Reading a nanobody interface with a coral glutathione S-transferase-like protein

The target is glutathione S-transferase-like isoform X1 from Scleractinia, possibly a single domain of it: MIVDSTHDLRAKLIRIRFESDPDKKENLIKDFYDNELPARLGGYKAVLKDKDFLVGDKLTYADIALFELLNSFLADGEPVVPKELEKFPLLVEYYKRVLSVPQINDWVVNRDKCSLFP

The starting binder is a nanobody (VHH): QVQLQESGGGLVQPGGSLRLSCAASGSLDNVEFPGWYRQAPGKQREPVAISLDEEELLYAEPVKGRFTISRDNAQNKVYLQMNSLKPEDTAVYYCWLLEYHSPHSSWGQGTQVTVSS

This is the structural model for those sequences.
Amino acid sequence: MIVDSTHDLRAKLIRIRFESDPDKKENLIKDFYDNELPARLGGYKAVLKDKDFLVGDKLTYADIALFELLNSFLADGEPVVPKELEKFPLLVEYYKRVLSVPQINDWVVNRDKCSLFP
Amino acid sequence: QVQLQESGGGLVQPGGSLRLSCAASGSLDNVEFPGWYRQAPGKQREPVAISLDEEELLYAEPVKGRFTISRDNAQNKVYLQMNSLKPEDTAVYYCWLLEYHSPHSSWGQGTQVTVSS
């Protein structure tokens, strides 16, 4: 469920990236950030609730998928928390919690800088 | 972390063809969105072709009908068949993918394609 949802969001962004009509592309970008993304983040927040991780008290592949998506917005080199995440402070705290897991932190430190826009 | 190595670039005349290959160090069953990008001198890197899945392939407008992305899961390779090449296709071509269930994406080192008389 979460893994499929984050995959679908990335596929939508990629389709937008390949849109050749600049006016249509601008409208798709606006709809994505105004509607699609906040709705999906709201769903992720609802699944997380008051848990440390999405399934329970242990890191799973669902957390890696959501973390990877959030990392695209919150990684080093981004000067400001994106507007889209200001309404979801629990997801920002969750991101920091997953980032603090040593294996995850090691991966982020060694990553290429290629986030949402390949 | 998957490592990528491009090959198949070179010098070709207008109208010619090249087949680029991207060798992945791990299984392509564990990656998403393998794709090709290019960067011409003095320009930003731009998308060329990307595989959303086996049945949904996206192409940048300038290459539609001329380029084909494909993959060979048995050999862990991603290909870009480039036909009817034009001087404006001159660029360094890069392979990219996202690792499934990992916070990593990977770029290759690039392979030069030069289309010139």

Residues are numbered sequentially along each chain, without an antibody numbering scheme. Every structure and outcome here is computed rather than measured.

The site is mostly helical. One stretch of the target presents H7, R10, A11, I14, R15 and F18, mixing greasy and basic side chains. Against it the binder sets E32 and F33 from CDR1 and I50, L52, E56 and L58 from CDR2. CDR3 reaches toward target V3, Y61, F67, E68 and W107, while the framework meets the target's C-terminal tail. Each candidate carries replacements in the binder and is compared with the incumbent, the best design so far.

The L52I/H104G variant is predicted to bind more strongly than the starting design. In CDR2, I52 keeps target I14 and trades R15 for A11. In CDR3, H104 lies against target W107 and R111, whereas G104 hydrogen-bonds through its backbone to target E68. Losing the side chain may let the loop settle closer, though either replacement could account for the gain. This candidate becomes the incumbent.

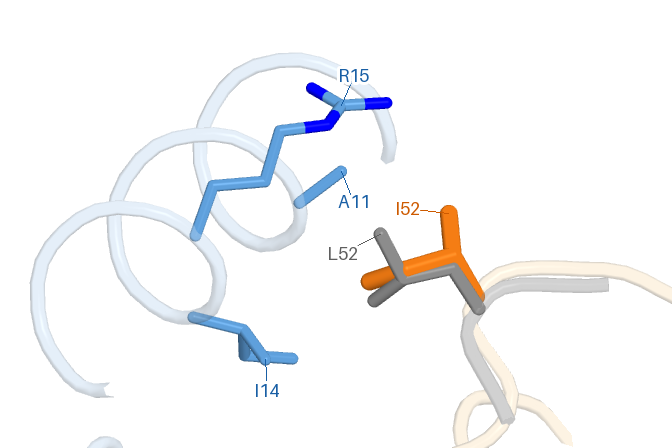
L52I beside target A11, I14 and R15, with the old side chain in gray, the new one in orange and target residues in blue. Dashes in these pictures mark polar contacts in a single prediction; the text goes by what most predictions agree on, which may be fewer bonds.

With I50F/E55D on the binder, predicted binding goes down. Both in CDR2, position 50 rests on target I14 and F18 before and after, and position 55 makes no lasting contact as either acid. The ring may be too bulky, but the contacts do not explain the loss.

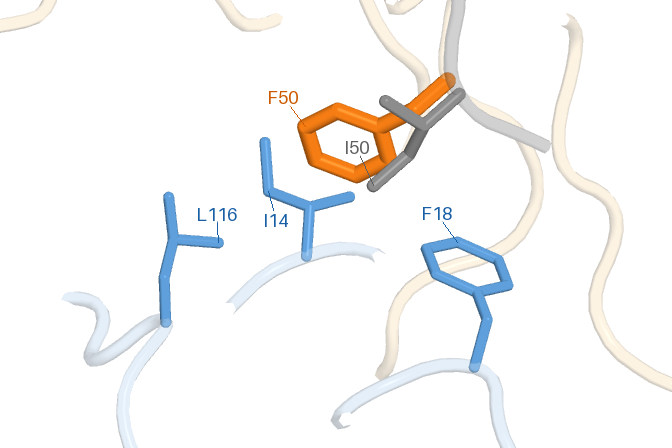
I50F with target I14, F18 and L116.

In mutant E32T/Y100I/P103Y, modelled target binding is roughly preserved. T32 still touches target H7 but loses the hydrogen bond, and I100 lets go of target V3. Y103 keeps target W107 while exchanging I104 for Q103, and the bond from binder G104 to target E68 disappears. These contacts seem individually dispensable, unless the tyrosine compensates.

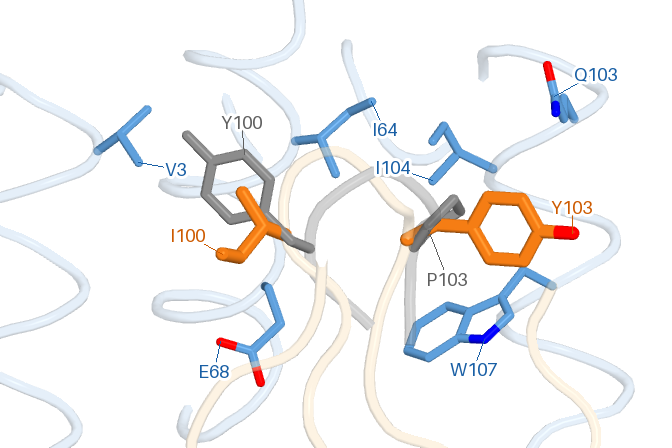
P103Y and Y100I with target V3, Q103, I104 and W107.

Next comes S102G/P103A, with predicted affinity about maintained. Position 102 only grazes the target either way. Alanine gives up the proline's packing on target I104 and W107, and binder G104 again loses its bond. Proline apparently contributes little that is irreplaceable.

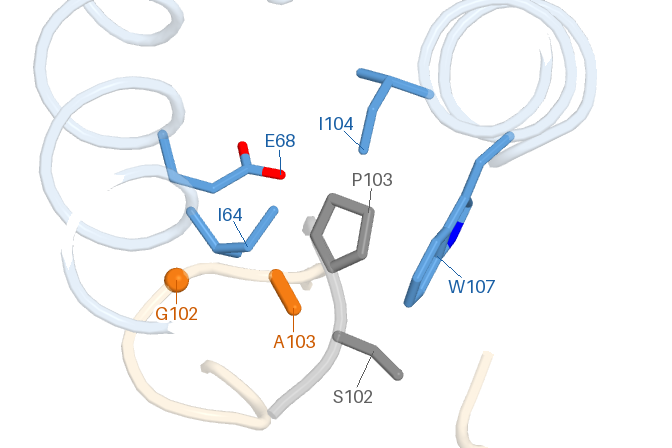
P103A and S102G with target I64, E68, I104 and W107.

The I52V/H101K variant is expected to bind on par with the incumbent. Valine, one carbon shorter, only brushes target A11 and I14, and K101 leans on target Y61 as the histidine does. Both positions seem to allow some latitude.

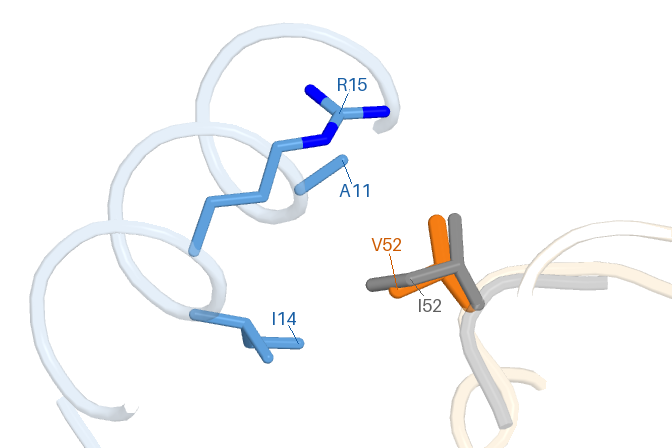
I52V with target A11, I14 and R15.

With I52N/L58M, predicted binding falls sharply. The model finds no reliable placement for the binder, so there are no new contacts to read. In the incumbent, both residues cover the greasy patch around target I14. A polar amide is plausibly unwelcome there, but the methionine may share the blame.

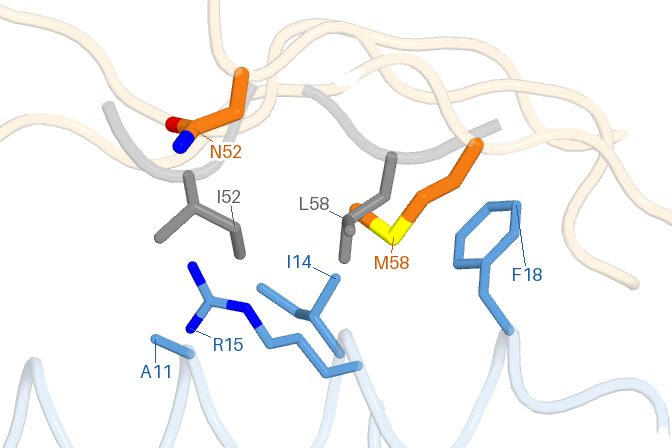
L58M and I52N with target A11, I14, R15 and F18.

In mutant E32S/F33W/P103V, computed binding is diminished. S32 leaves target H7. W33 keeps the phenylalanine's partners, target H7, R10, A11 and I14, and adds a hydrogen bond to H7, while V103 meets target I64 and W107. Binder Y100 gains contacts, but I52 loses both A11 and I14, suggesting that the larger ring crowds its neighbour.

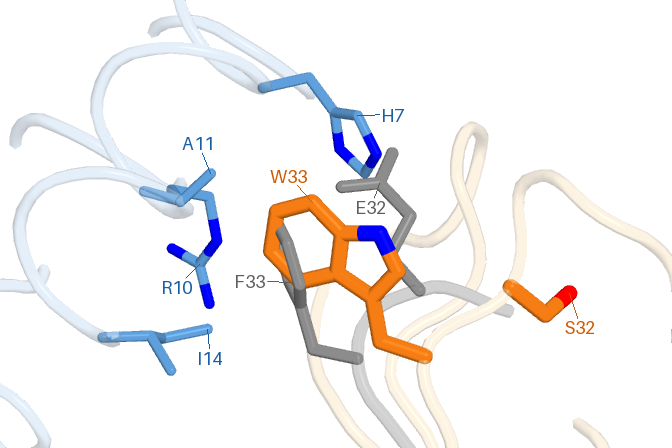
F33W and E32S with target H7, R10, A11 and I14.

For E32Y/I52V, expected affinity is about maintained. Y32 lies on target H7 without hydrogen-bonding, V52 again makes only glancing contact, and binder G104 loses its bond to target E68. As with threonine, position 32 seems to manage without an acid.

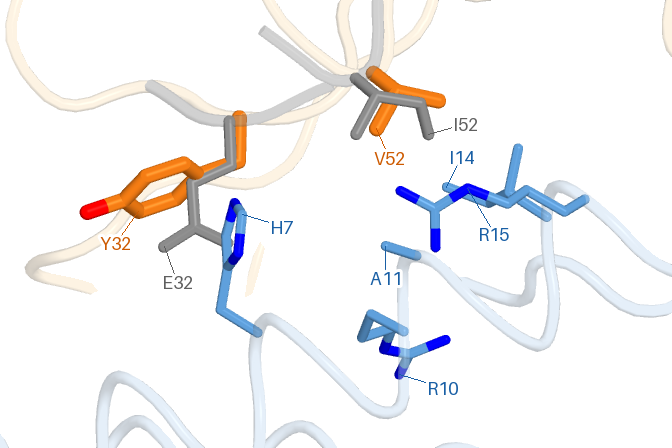
I52V and E32Y with target H7, R10, A11 and I14.

The F33Y/S105L variant is predicted to bind more weakly than the incumbent. Y33 hydrogen-bonds to the backbone of target H7 but stops packing on H7 and A11, and binder I52 also loses A11. In CDR3, L105 reaches target L116, where serine merely skims target W107 and R111. A second enlarged ring at 33 thus coincides with disturbed packing at 52, although the leucine cannot be cleared.

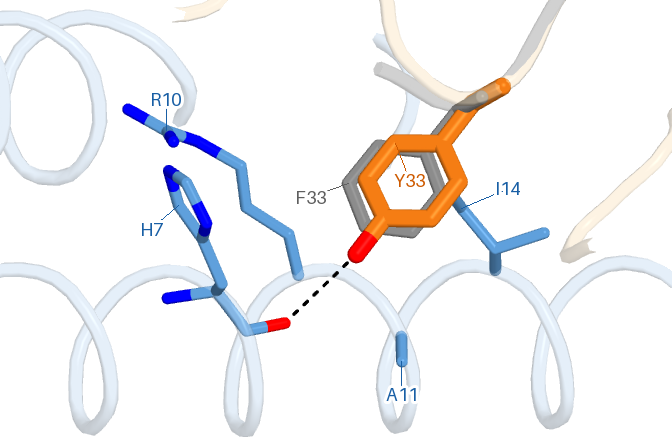
F33Y with target H7, R10, A11 and I14.

With Y100W/H101S, predicted binding stays essentially flat. W100 moves from target V3 to Y61, and S101 keeps the histidine's contact with Y61. This part of CDR3 appears to accept quite different side chains.

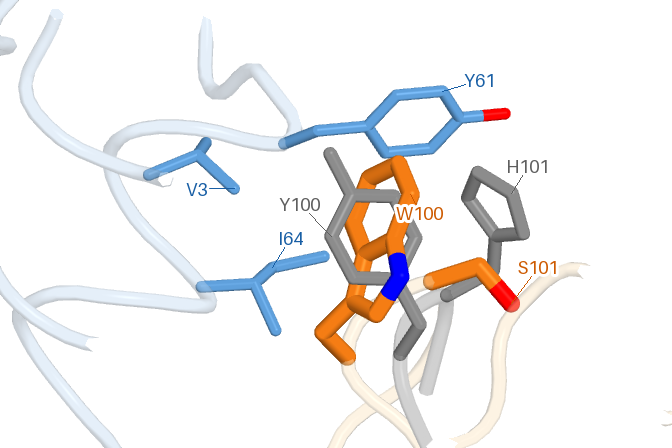
Y100W and H101S with target V3, Y61 and I64.

In mutant E32D/E56G, modelled binding is diminished. D32 keeps the hydrogen bond to target H7 but not the packing, and G56 abolishes the salt bridge to target R15. Since position 32 has tolerated larger changes, the missing charge pair is the likelier cause.

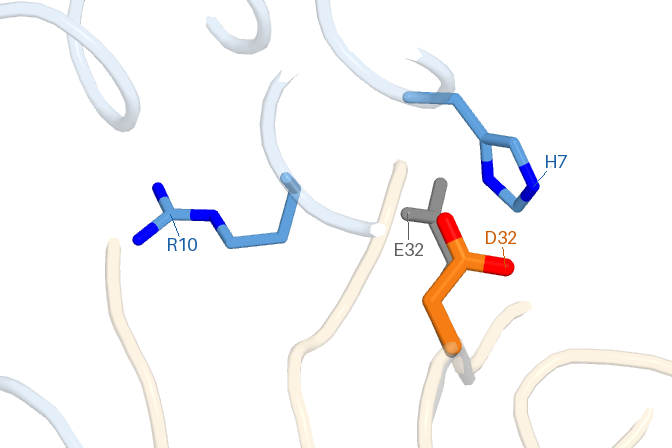
E32D with target H7 and R10.

For E56D/L58T/Y59H, predicted affinity worsens. D56 still pairs with target R15, and position 59 scarcely reaches target F18 in either form. Leucine 58 spans target I14, R15 and F18, whereas threonine holds only F18. That reduced coverage probably matters, even though binder A60 now touches F18.

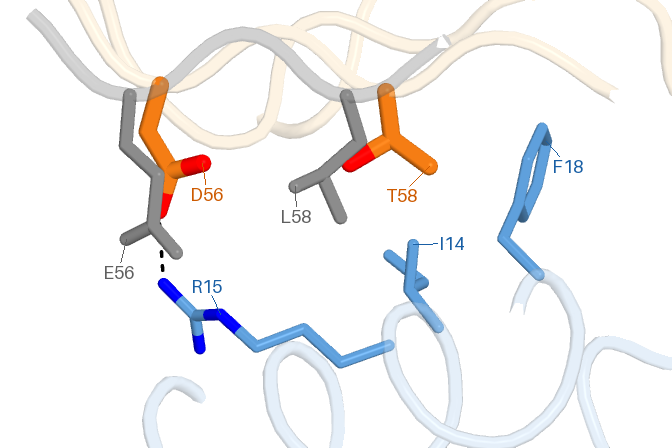
L58T and E56D with target I14, R15 and F18.

The I52K/S105V variant is expected to bind far more weakly than the incumbent. No trustworthy complex emerges. Lysine would put a positive charge on target A11 and I14, close to R15, which is a plausible cause, though the valine's share is unknown.

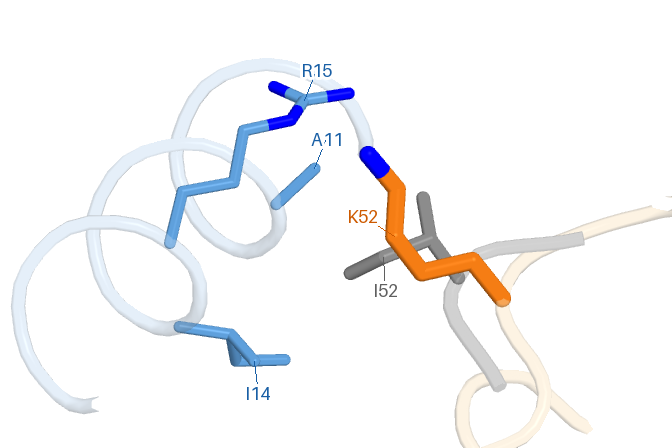
I52K, laid onto the earlier design's pose, with target A11, I14 and R15.

With E56D/L58F/Y100G, predicted binding drops steeply. The salt bridge from position 56 survives. F58 keeps target R15 and F18 but misses I14, and G100 abandons target V3. Being hydrophobic is apparently not enough at 58, although glycine may also loosen CDR3.

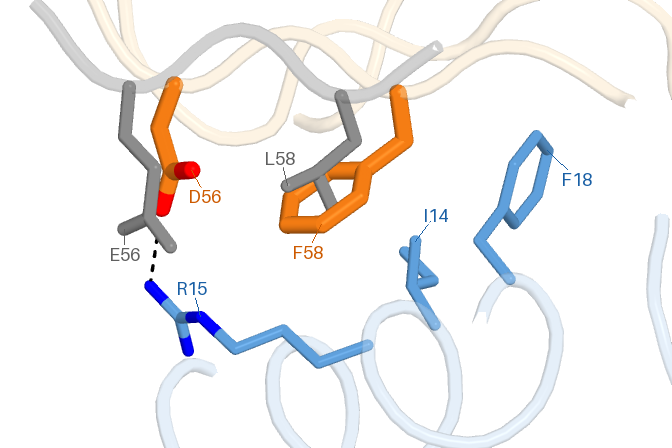
L58F and E56D with target I14, R15 and F18.

In mutant F33M/L58D/P103S, computed binding is greatly diminished. The model cannot place this binder with any confidence. Three nonpolar contacts change together: the ring over target A11 and I14, the leucine on target F18 and the proline on target W107. Their separate costs cannot be told apart.

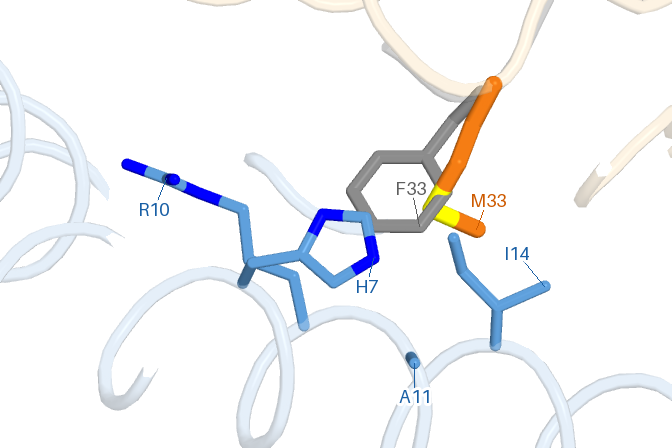
F33M, laid onto the earlier design's pose, with target H7, R10, A11 and I14.

For P34V/L98K/P103I, predicted affinity improves. Position 34 in CDR1 stays off the target. In CDR3, leucine 98 rests on target R10, whereas lysine forms a salt bridge with target E68. I103 keeps the proline's contacts with target I104 and W107 and extends to I64 and F67. Binder D53 also gains a hydrogen bond to target H7, while I52 slips off target I14. A new charge pair and a better-filled hydrophobic pocket are both plausible causes. All three replacements enter the new incumbent.

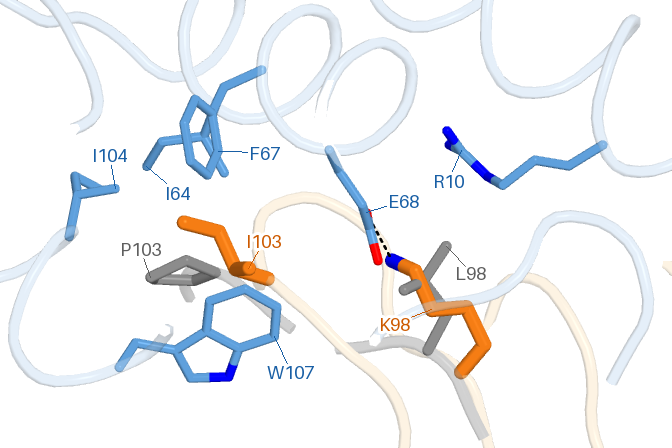
P103I and L98K with target R10, I64, F67, E68, I104 and W107.

The L57G/L58N/Y100E variant is predicted to bind about as well as the incumbent. Position 57 makes no lasting contact. N58 loses target R15 but holds both I14 and F18, unlike threonine or phenylalanine, so reaching I14 may matter more than being greasy. E100 keeps target V3, loses H7 and sits near the like-charged D4. A new salt bridge from binder R45 to target D112 may offset that.

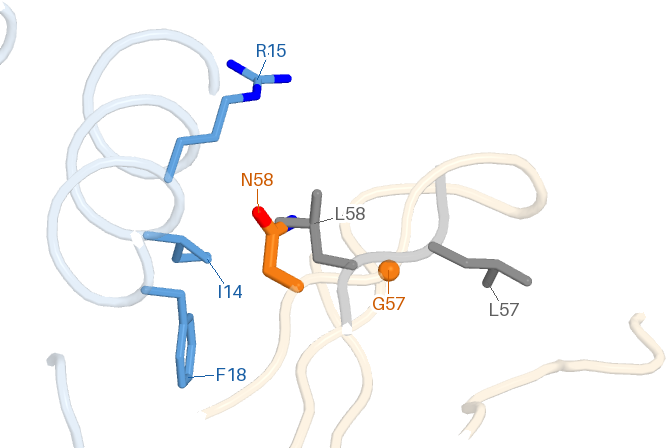
L58N and L57G with target I14, R15 and F18.

With Y59F/S105D, predicted binding goes up. Position 59 still only grazes target F18. Serine 105 has no stable partner, but aspartate hydrogen-bonds to target S115. Framework Y37 now packs on target S115 and L116 and bonds to the L116 backbone. The aspartate may help secure the target's tail, though it is not tested alone. Both replacements carry forward.

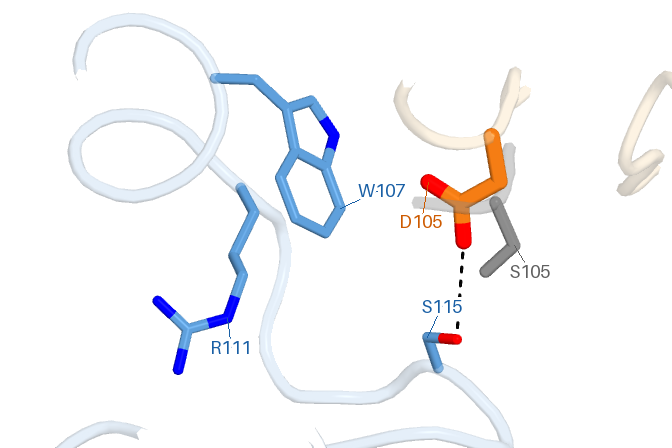
S105D with target W107, R111 and S115.

In mutant F33D/L58V/K98L, modelled binding is severely diminished. D33 barely reaches target R10 and I14, where phenylalanine covers these along with H7, A11 and F117. V58 retains only target F18. L98 escapes the lysine's unfavourable closeness to target R10 but forfeits the salt bridge to E68, and binder Y37 loses its bond to the tail. Several anchors go at once, so none can be singled out.

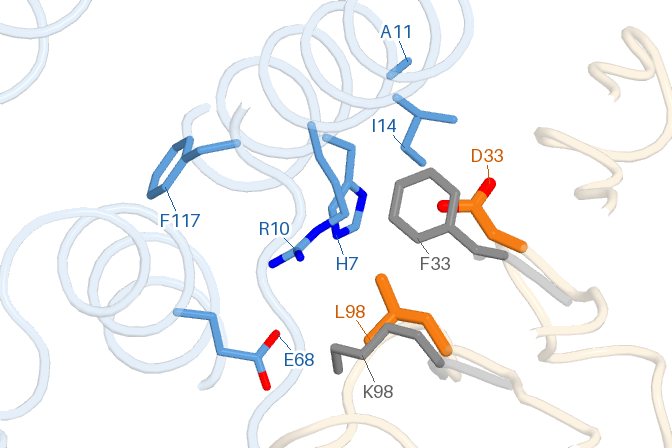
F33D and K98L with target H7, R10, A11, I14, E68 and F117.

The best design overall is the last incumbent, carrying P34V/L52I/Y59F/L98K/P103I/H104G/S105D. Its interface is modelled with confidence, and it is predicted to bind far better than the start. Its sequence is: QVQLQESGGGLVQPGGSLRLSCAASGSLDNVEFVGWYRQAPGKQREPVAISIDEEELLFAEPVKGRFTISRDNAQNKVYLQMNSLKPEDTAVYYCWLKEYHSIGDSWGQGTQVTVSS

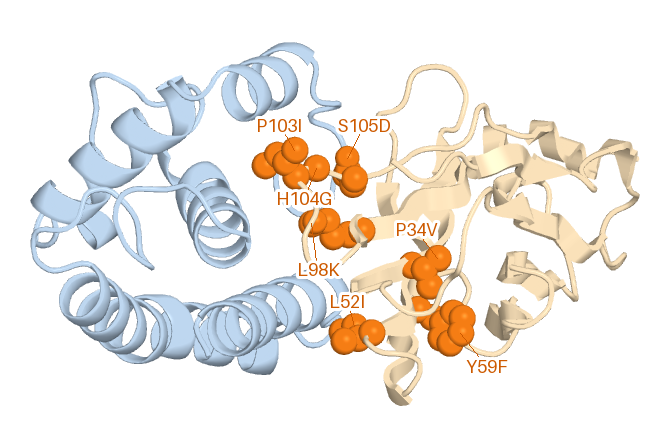
The final complex, with the target in pale blue, the binder in pale orange and side chains that differ from the start as orange spheres.

The predictions favor a binder that closely covers the target helix from H7 to F18. That means phenylalanine at binder position 33, isoleucine at 50, a branched hydrophobic residue at 52, and a side chain at 58 that reaches both target I14 and F18, as leucine and asparagine do. An acid at 56 answers target R15. In CDR3 they favor lysine at 98 and glycine at 104 facing target E68, isoleucine at 103 among target I64, F67, I104 and W107, and aspartate at 105 for target S115, with framework Y37 and R45 holding the tail. Binder positions 32, 100 and 101 look more forgiving.

Since the replacements always come in groups, the cautions are also inferences. The predictions argue against exchanging F33, placing a ring at 50, putting polar or charged residues at 52, losing contact between 58 and target I14, and leaving target R15 or E68 without a charged partner.